The target is adenosylmethionine decarboxylase from an unclassified Prasinovirus, possibly a single domain of the protein.

Target sequence: MKHLIGLLEDCEIKTIQELDERMTRVAKFCEFTVVSQAFHQFEPFGATGVLVLAESHFSAHTYPEHRKVYLDVFCCSADFDPKKCAKIIEIIFGGKLEWQVVIR

Starting nanobody, numbered sequentially along the chain: QVQLQESGGGLVQAGGSLRLSCVASGRTFDDYYDVWFRQAPGKERKFVAAILEDLIRYAESVKGRFTISRDNAKNTVHLQMNSLKPEDTAVYYCHSYDFRSGKEYWGKGTQVTVSS

Structure prediction before any mutation:
Amino acid sequence: MKHLIGLLEDCEIKTIQELDERMTRVAKFCEFTVVSQAFHQFEPFGATGVLVLAESHFSAHTYPEHRKVYLDVFCCSADFDPKKCAKIIEIIFGGKLEWQVVIR
Amino acid sequence: QVQLQESGGGLVQAGGSLRLSCVASGRTFDDYYDVWFRQAPGKERKFVAAILEDLIRYAESVKGRFTISRDNAKNTVHLQMNSLKPEDTAVYYCHSYDFRSGKEYWGKGTQVTVSS
């Protein structure tokens, strides 16, 4: 199974609303089925979000003071394409994504 | 096959306005990431503006002066350029990324020249 692990540089996301909008749109274009979600707002800003997918998860942690987002996508689907997913993340979040795939 | 055709370029005085259009033929879906790039003579091609559904981004140098929009019924992307400066002089390229196929498409470009 493929586990995409990434660091997004030059990306400033401060709020749950911003993060939810980005993660949900990534799930749409990656054709993930979202079954539930959890978000937490940090003060003065920054957010953590998890989308529970039908067969895995998508998580992100924002550090807007450093203009960074740490994220991972674990998907059990045989059709999961990490390279395509990484491109979609970079388009939707903005910034520059550094990523790798861990086979599990 | 998707083809992109830009129009609306030309010569304009500083402070003037132009409206660029990019007509996309051969596409019937709205799952495209559309981008305007520009390239000044002797320089690298640079990002100007992008649109995906209601997600819109601008380069800092054009914020507040340029507006990107998309008419899905006409498969057309627009770039409204106001308060033009000589620094905006470039060939403007339309670019599309197709989420379904992963393919990228480029137009041939339209020249914008802003005189002082």
């Amino acid at each position: 199974m493929k586990h995409l692990i990434g660091l997004l540089e030059d990306c400033e996301i401060k709020t749950i609303q911003e993060l939810d909008e980005r993660m949900t749109r990534v799930a749409k274009f990656c054709e993930f089925t979202v079954v539930s979600q959890a978000f937490h707002q940090f003060e003065p800003f920054g957010a953590t979000g998890v989308l529970v997918l039908a067969e895995s998860h998508f998580s992100a942690h924002t550090y807007p003071e450093h203009r960074k987002v740490y994220l991972d996508v674990f998907c059990c689907s045989a059709d999961f394409d990490p390279k395509k997913c990484a491109k979609i993340i970079e388009i939707i979040f903005g910034g520059k994504l550094e990523w790798q795939v861990v086979i599990r | 096959q998707v083809q992109l055709q830009e129009s609306g370029g030309g010569l304009v005085q500083a402070g003037g306005s132009l409206r660029l259009s990019c007509v996309a033929s051969g596409r019937t879906f709205d799952d495209y990431y559309d981008v305007w790039f520009r390239q000044a003579p002797g320089k690298e091609r640079k990002f100007v503006a992008a649109i995906l559904e209601d997600l819109i981004r601008y380069a800092e140098s054009v914020k507040g002066r340029f507006t990107i929009s998309r008419d899905n019924a006409k498969n057309t992307v627009h770039l409204q350029m106001n308060s033009l400066k000589p620094e905006d002089t470039a060939v403007y390229y339309c670019h599309s990324y197709d989420f379904r196929s992963g393919k990228e498409y480029w137009g041939k470009g339209t020249q914008v020249t802003v005189s002082s």

All structures and effects on binding described here come from computation, not measurement.

The first step puts aspartate in place of the nanobody's Leu55, in CDR2, and tryptophan in place of Tyr97, in CDR3. Leu55 packs against the target's Ile92, and Tyr97 against its Lys87 and Ile91. The result is a large predicted loss, and the starting design remains the reference. No reliable binding pose emerges. A charge beside hydrophobic Ile92 may be costly, though the two mutations are not separated.

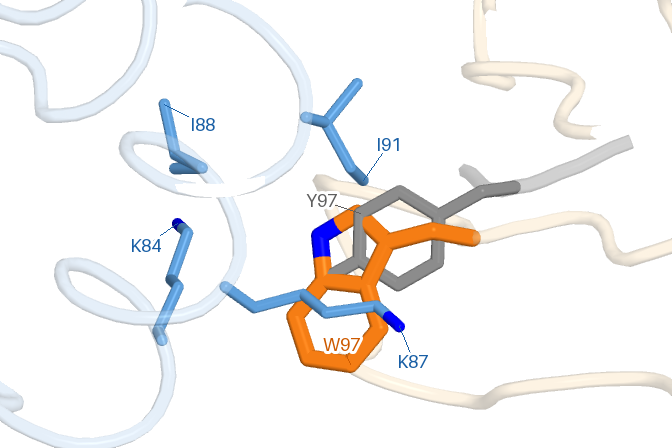
Tryptophan in place of Tyr97 near target Lys84, Lys87, Ile88 and Ile91, with the old side chain gray, the new one orange and target residues blue. Throughout, dashed lines are the polar contacts of just the one model drawn; some don't hold up in repeat predictions, and the text doesn't count them.

Next, tyrosine goes in place of both Arg57 (CDR2) and Phe99 (CDR3). Arg57 hydrogen-bonds to the target backbone at Ile91, Ile92 and Phe93, while lying near the like-charged Arg22. Phe99 rests on target Phe29, Ile88 and Ile91, and its backbone hydrogen-bonds to Lys84. The pair is predicted to impair binding severely and is dropped. With no dependable pose, the cause is uncertain: tyrosine may fail to replace arginine's hydrogen bonds, or its hydroxyl may suit the nonpolar surroundings of position 99 poorly.

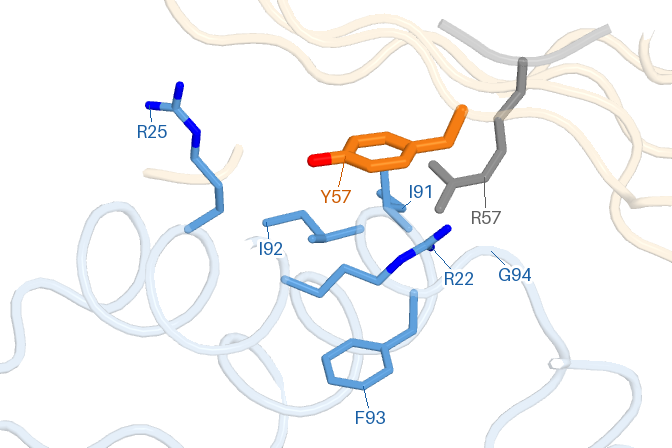
Tyrosine in place of Arg57, with target Arg22, Arg25 and Ile91 through Gly94.

The third step puts histidine in place of the nanobody's own Phe29, a CDR1 residue with no lasting target contact. This gives a predicted gain and becomes the reference. Histidine makes no steady contact either, so the contacts do not explain the gain; an indirect effect on loop shape is possible.

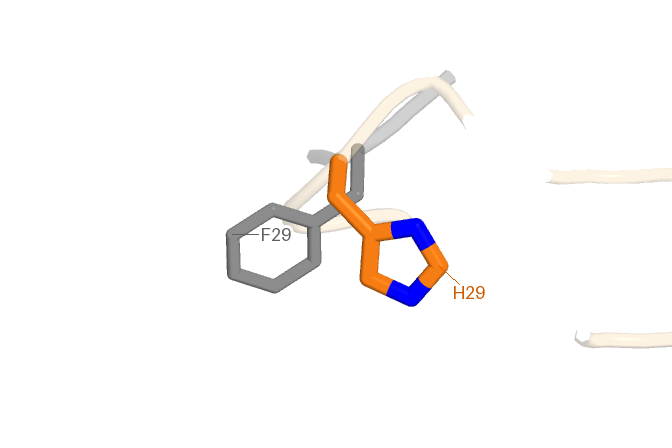
Histidine in place of nanobody Phe29, with no target residue near enough to draw.

Arginine in place of Tyr33 (CDR1) is then paired with isoleucine in place of Leu52 (CDR2). In the reference, Tyr33 touches target Ile91 and Leu52 touches target Phe29. A large predicted loss follows, and neither is kept. Arg33 still meets Ile91, and Ile52 adds target Ile92, but hydrogen bonds disappear between nanobody Arg57 and the Ile91 backbone, and between the CDR3 backbone and target Lys84. The loops may sit less well despite the extra packing.

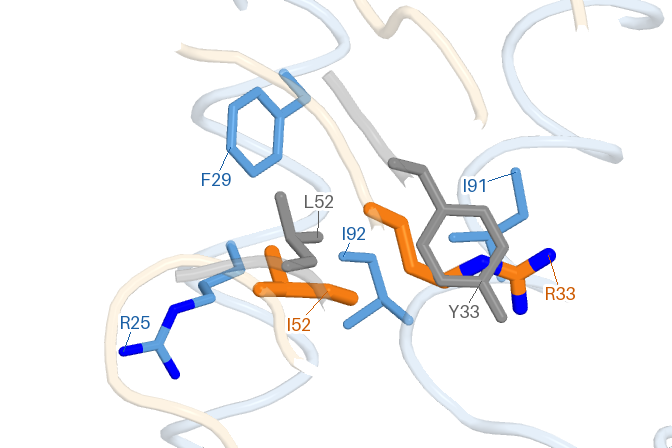
Isoleucine in place of Leu52 and arginine in place of Tyr33, with target Arg25, Phe29, Ile91 and Ile92.

Step five tries glutamate in place of Leu52, which lies against target Phe29, and threonine in place of Arg57, which bonds to the target backbone. Together they are predicted to impair binding, so the reference stands. Glu52 forms a salt bridge with target Arg25, but nanobody Glu53 loses its bridges to Arg25 and Lys28, and the short Thr57 has no steady contact. The new acid appears to displace an existing one while the backbone anchor is lost.

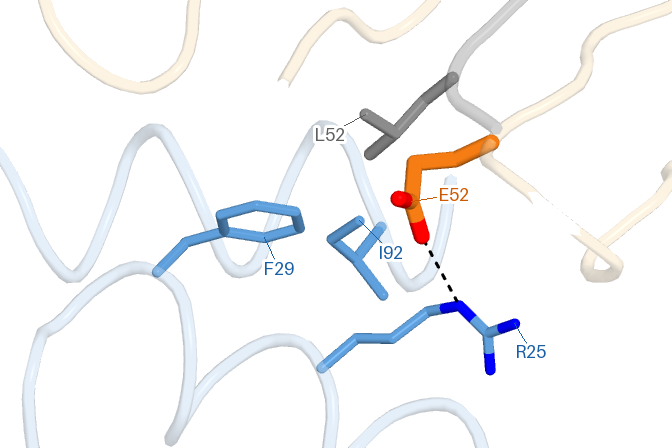
Glutamate in place of Leu52, with target Arg25, Phe29 and Ile92.

The next mutation is isoleucine in place of Leu55, the nanobody residue resting on target Ile92. It brings a predicted loss and is set aside. Ile55 keeps that contact and adds target Arg25, so the contacts offer no clear explanation. Branching closer to the backbone may fit this loop less well.

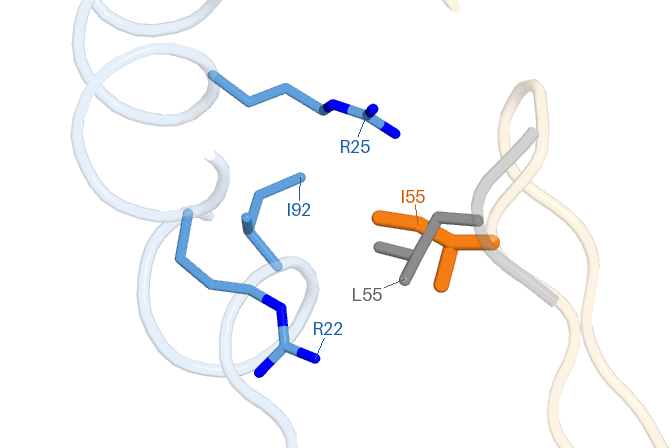
Isoleucine in place of Leu55, with target Arg22, Arg25 and Ile92.

Glutamate then goes in place of Tyr97, whose ring lies on target Lys87 and Ile91. This single mutation is predicted to impair binding greatly and is rejected. The complex has no trustworthy pose. Although an acid could pair with lysine, the site probably needs a ring to cover Ile91 and the hydrocarbon part of Lys87.

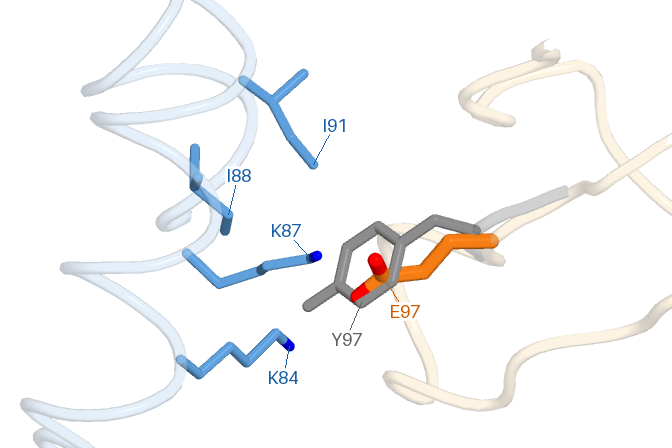
Glutamate in place of Tyr97, overlaid on the earlier design's pose, with target Lys84, Lys87, Ile88 and Ile91.

Step eight combines phenylalanine in place of Leu52, next to target Phe29, with tryptophan in place of Tyr97, next to target Lys87 and Ile91. The combination is predicted to improve binding and becomes the reference. Phe52 keeps the Phe29 contact, and Trp97 extends its reach to Lys84 and Ile88. Nanobody Leu55 now touches target Arg25, while Glu53 loses its bridge to target Lys28 and Arg57 its bond to the Ile92 backbone. Broader aromatic packing may outweigh these losses, but neither mutation can be credited alone. Since tryptophan is accepted here, Asp55 becomes the likelier problem in the first step.

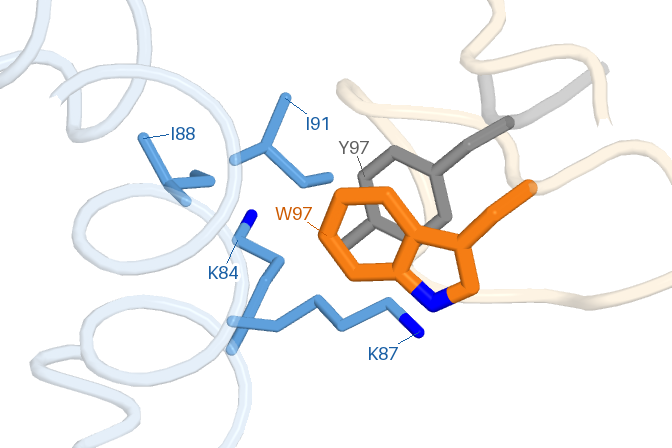
Tryptophan in place of Tyr97, with target Lys84, Lys87, Ile88 and Ile91.

In CDR2, aspartate now goes in place of Glu53 and tyrosine in place of Asp54. Both original acids form salt bridges with target Arg25. The predicted loss is large, and the mutations are dropped. Asp53 retains its bridge, while Tyr54 packs on Arg25 and hydrogen-bonds to it and to target Glu21; nanobody Leu55 loses touch with Arg25. These neutral contacts may be a poor substitute for a charge pair.

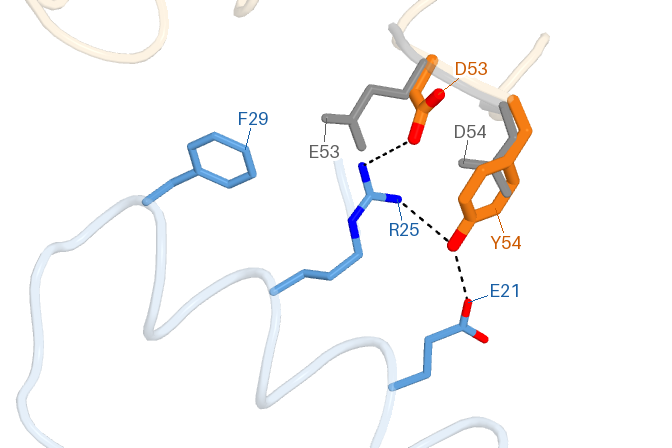
Tyrosine in place of Asp54 and aspartate in place of Glu53, with target Glu21, Arg25 and Phe29.

The tenth step puts arginine in place of Trp97 and alanine in place of Phe99. Between them, these CDR3 rings cover target Phe29, Lys84, Lys87, Ile88 and Ile91. Binding is predicted to be much impaired, leaving the reference unchanged. No convincing pose is found. Arginine would bring positive charge toward the lysines, and alanine would leave hydrophobic surface uncovered; either could contribute.

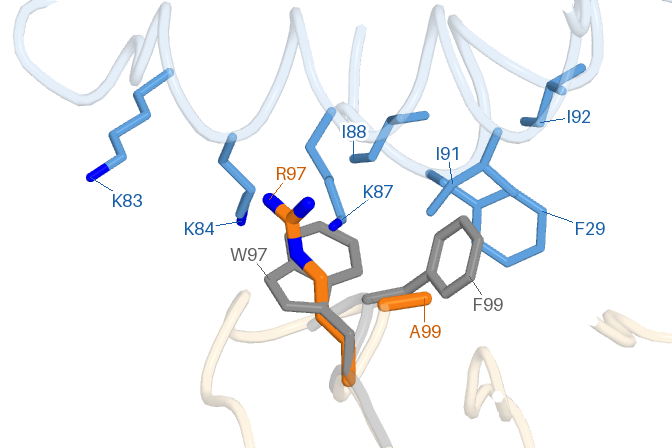
Arginine in place of Trp97 and alanine in place of Phe99, overlaid on the earlier design's pose, with target residues including Phe29, Lys84, Lys87, Ile88 and Ile91.

Methionine in place of Asp31 (CDR1) comes next, along with isoleucine in place of Phe99. Asp31 touches target Phe29, and Phe99 touches Phe29, Ile88 and Ile91. The outcome is a predicted loss, and neither is retained. Met31 reaches nothing new. Ile99 gains a backbone hydrogen bond to target Lys84 but gives up Ile91, which nanobody Phe52 picks up. Side-chain shape may matter, though the contacts do not settle the cause.

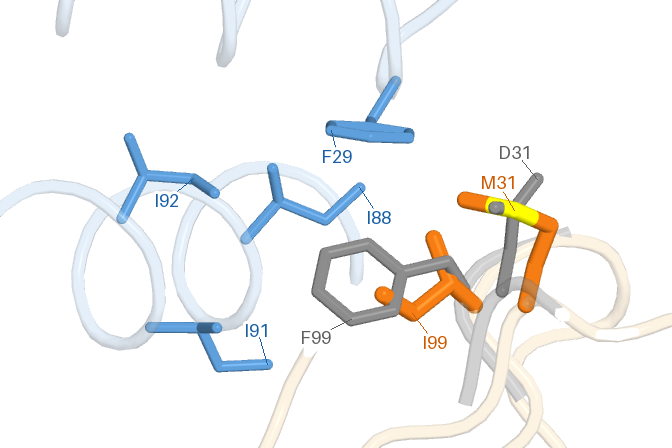
Isoleucine in place of Phe99 and methionine in place of Asp31, with target Phe29, Ile88, Ile91 and Ile92.

At the same positions, the following step puts tryptophan in place of Asp31 and leucine in place of Phe99, both neighbors of target Phe29. A predicted gain makes this the reference. Trp31 spreads across target Lys28, Phe29 and Glu31, and Leu99 packs on Phe29 and Ile88. Nanobody Phe52 again picks up target Ile91, and Glu53 gains contact with Phe29. Leucine gives up Ile91 just as isoleucine does, so that change alone cannot explain the previous loss. Tryptophan's wider coverage, leucine's shape or both may account for the difference.

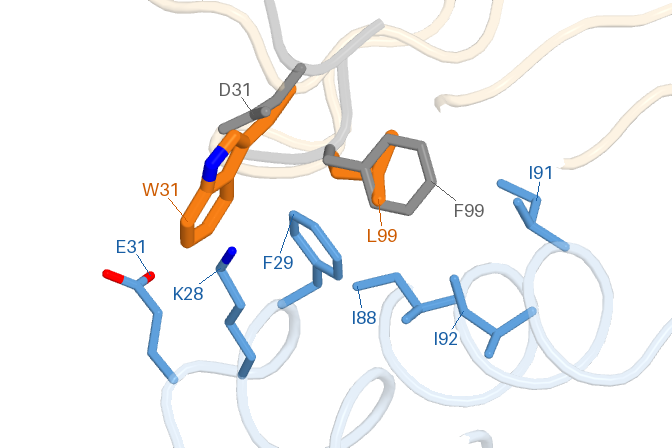
Leucine in place of Phe99 and tryptophan in place of Asp31, with target Lys28, Phe29, Glu31, Ile88, Ile91 and Ile92.

Step thirteen places tryptophan in place of Glu53 and asparagine in place of Arg57. Glu53 pairs with target Arg25 and touches Phe29, while Arg57 bonds to the target's Ile91 backbone. The mutations are predicted to impair binding heavily and are discarded. The pose is too uncertain to read, but tryptophan cannot form the salt bridge, and asparagine may be too short to reach the backbone.

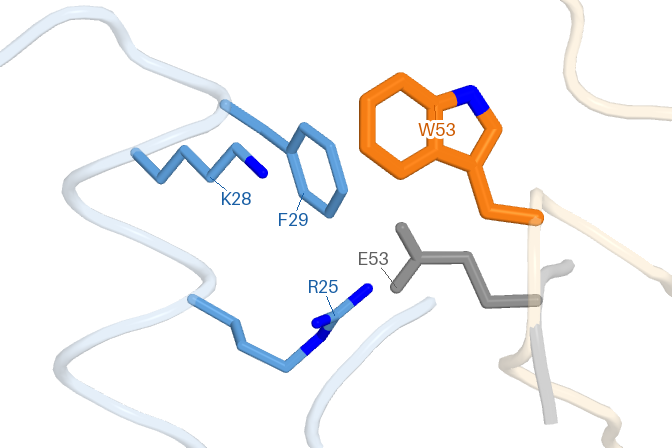
Tryptophan in place of Glu53, with target Arg25, Lys28 and Phe29.

Glutamate in place of Leu55 is then tried with glycine in place of Arg57. Leu55 lies against target Arg25 and Ile92, and Arg57 supplies the bond to the Ile91 backbone. This yields a large predicted loss, so the reference holds. There is no reliable pose. As in the first step, an acid may be unwelcome beside Ile92, and glycine also removes the side chain that anchors position 57.

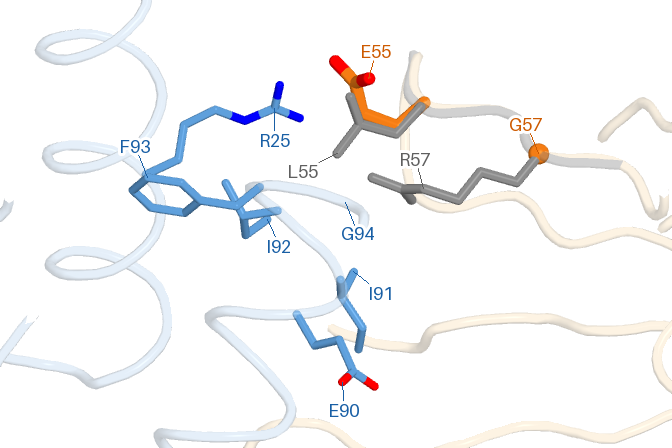
Glutamate in place of Leu55 and glycine in place of Arg57, overlaid on the earlier design's pose, with target Arg25 and Glu90 through Gly94.

The next step restores tyrosine in place of Trp97, which contacts target Lys84, Lys87, Ile88 and Ile91. Predicted binding is essentially unchanged, and the reference keeps tryptophan. Tyr97 touches only Lys87 and Ile91, but nanobody Leu99 gains Ile91 and Arg100 forms a salt bridge with target Glu31. Either ring seems adequate, perhaps because neighbors compensate. This hints that Phe52 matters in the gain at step eight, although the surrounding sequence now differs.

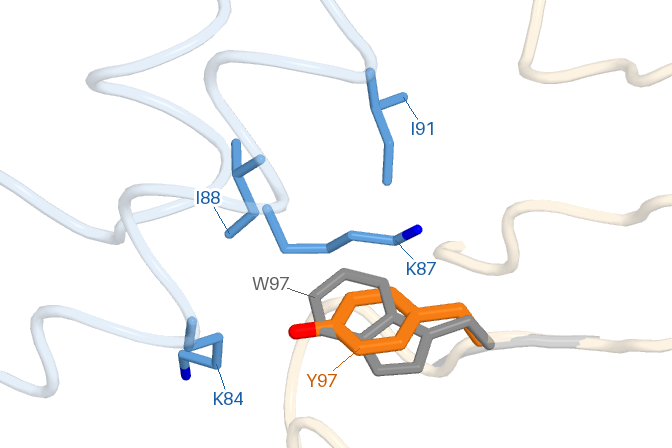
Tyrosine in place of Trp97, with target Lys84, Lys87, Ile88 and Ile91.

Step sixteen puts tyrosine in place of Phe52 and glycine in place of Leu99. Phe52 packs against target Phe29, Ile91 and Ile92, and Leu99 against Phe29 and Ile88. The predicted loss is large, and both are rejected. No credible pose remains. Glycine removes packing and may loosen CDR3, while tyrosine adds a hydroxyl to a hydrophobic patch; their effects cannot be separated.

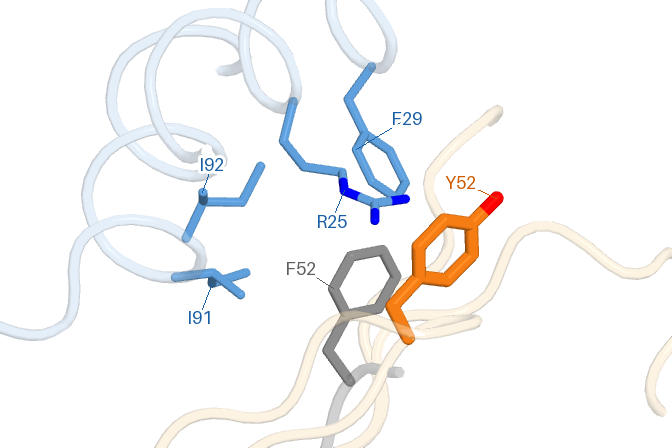
Tyrosine in place of Phe52, with target Arg25, Phe29, Ile91 and Ile92.

The best design is the reference from step twelve, carrying His29, Trp31, Phe52, Trp97 and Leu99. It shows a large predicted gain over the start, and its interface is modelled with confidence.

Final sequence: QVQLQESGGGLVQAGGSLRLSCVASGRTHDWYYDVWFRQAPGKERKFVAAIFEDLIRYAESVKGRFTISRDNAKNTVHLQMNSLKPEDTAVYYCHSWDLRSGKEYWGKGTQVTVSS

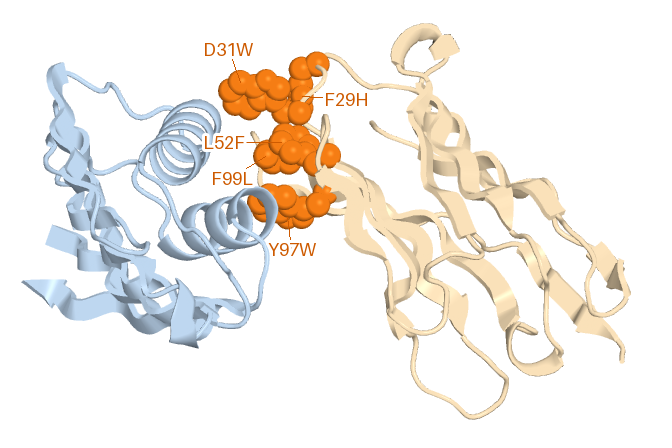
The whole final complex, with the target pale blue, the nanobody pale orange and side chains that differ from the start as orange spheres.

For this target, the predictions favor covering the helical hydrophobic patch of Phe29, Ile88, Ile91 and Ile92 with sizeable nonpolar or aromatic side chains. On the nanobody, that means Trp31, Tyr33, Phe52, Leu55, tryptophan or tyrosine at 97, and leucine at 99, where phenylalanine also serves. Around the patch, they favor the acids Glu53 and Asp54 facing target Arg25, and the long Arg57 reaching the target backbone at Ile91. The backbone of nanobody Arg100 adds a hydrogen bond to target Lys84, and His29 is favored without steady contact.

The clearest things to avoid, each tested alone, are glutamate at 97 and isoleucine at 55. On the less certain evidence of paired mutations, the predictions also disfavor charges at 33, 52 and 55, arginine at 97, very small residues at 99, and replacing Arg57 or either CDR2 acid. Positive residues flank the target's patch, but adding acids at the nanobody's packing positions brings no predicted benefit.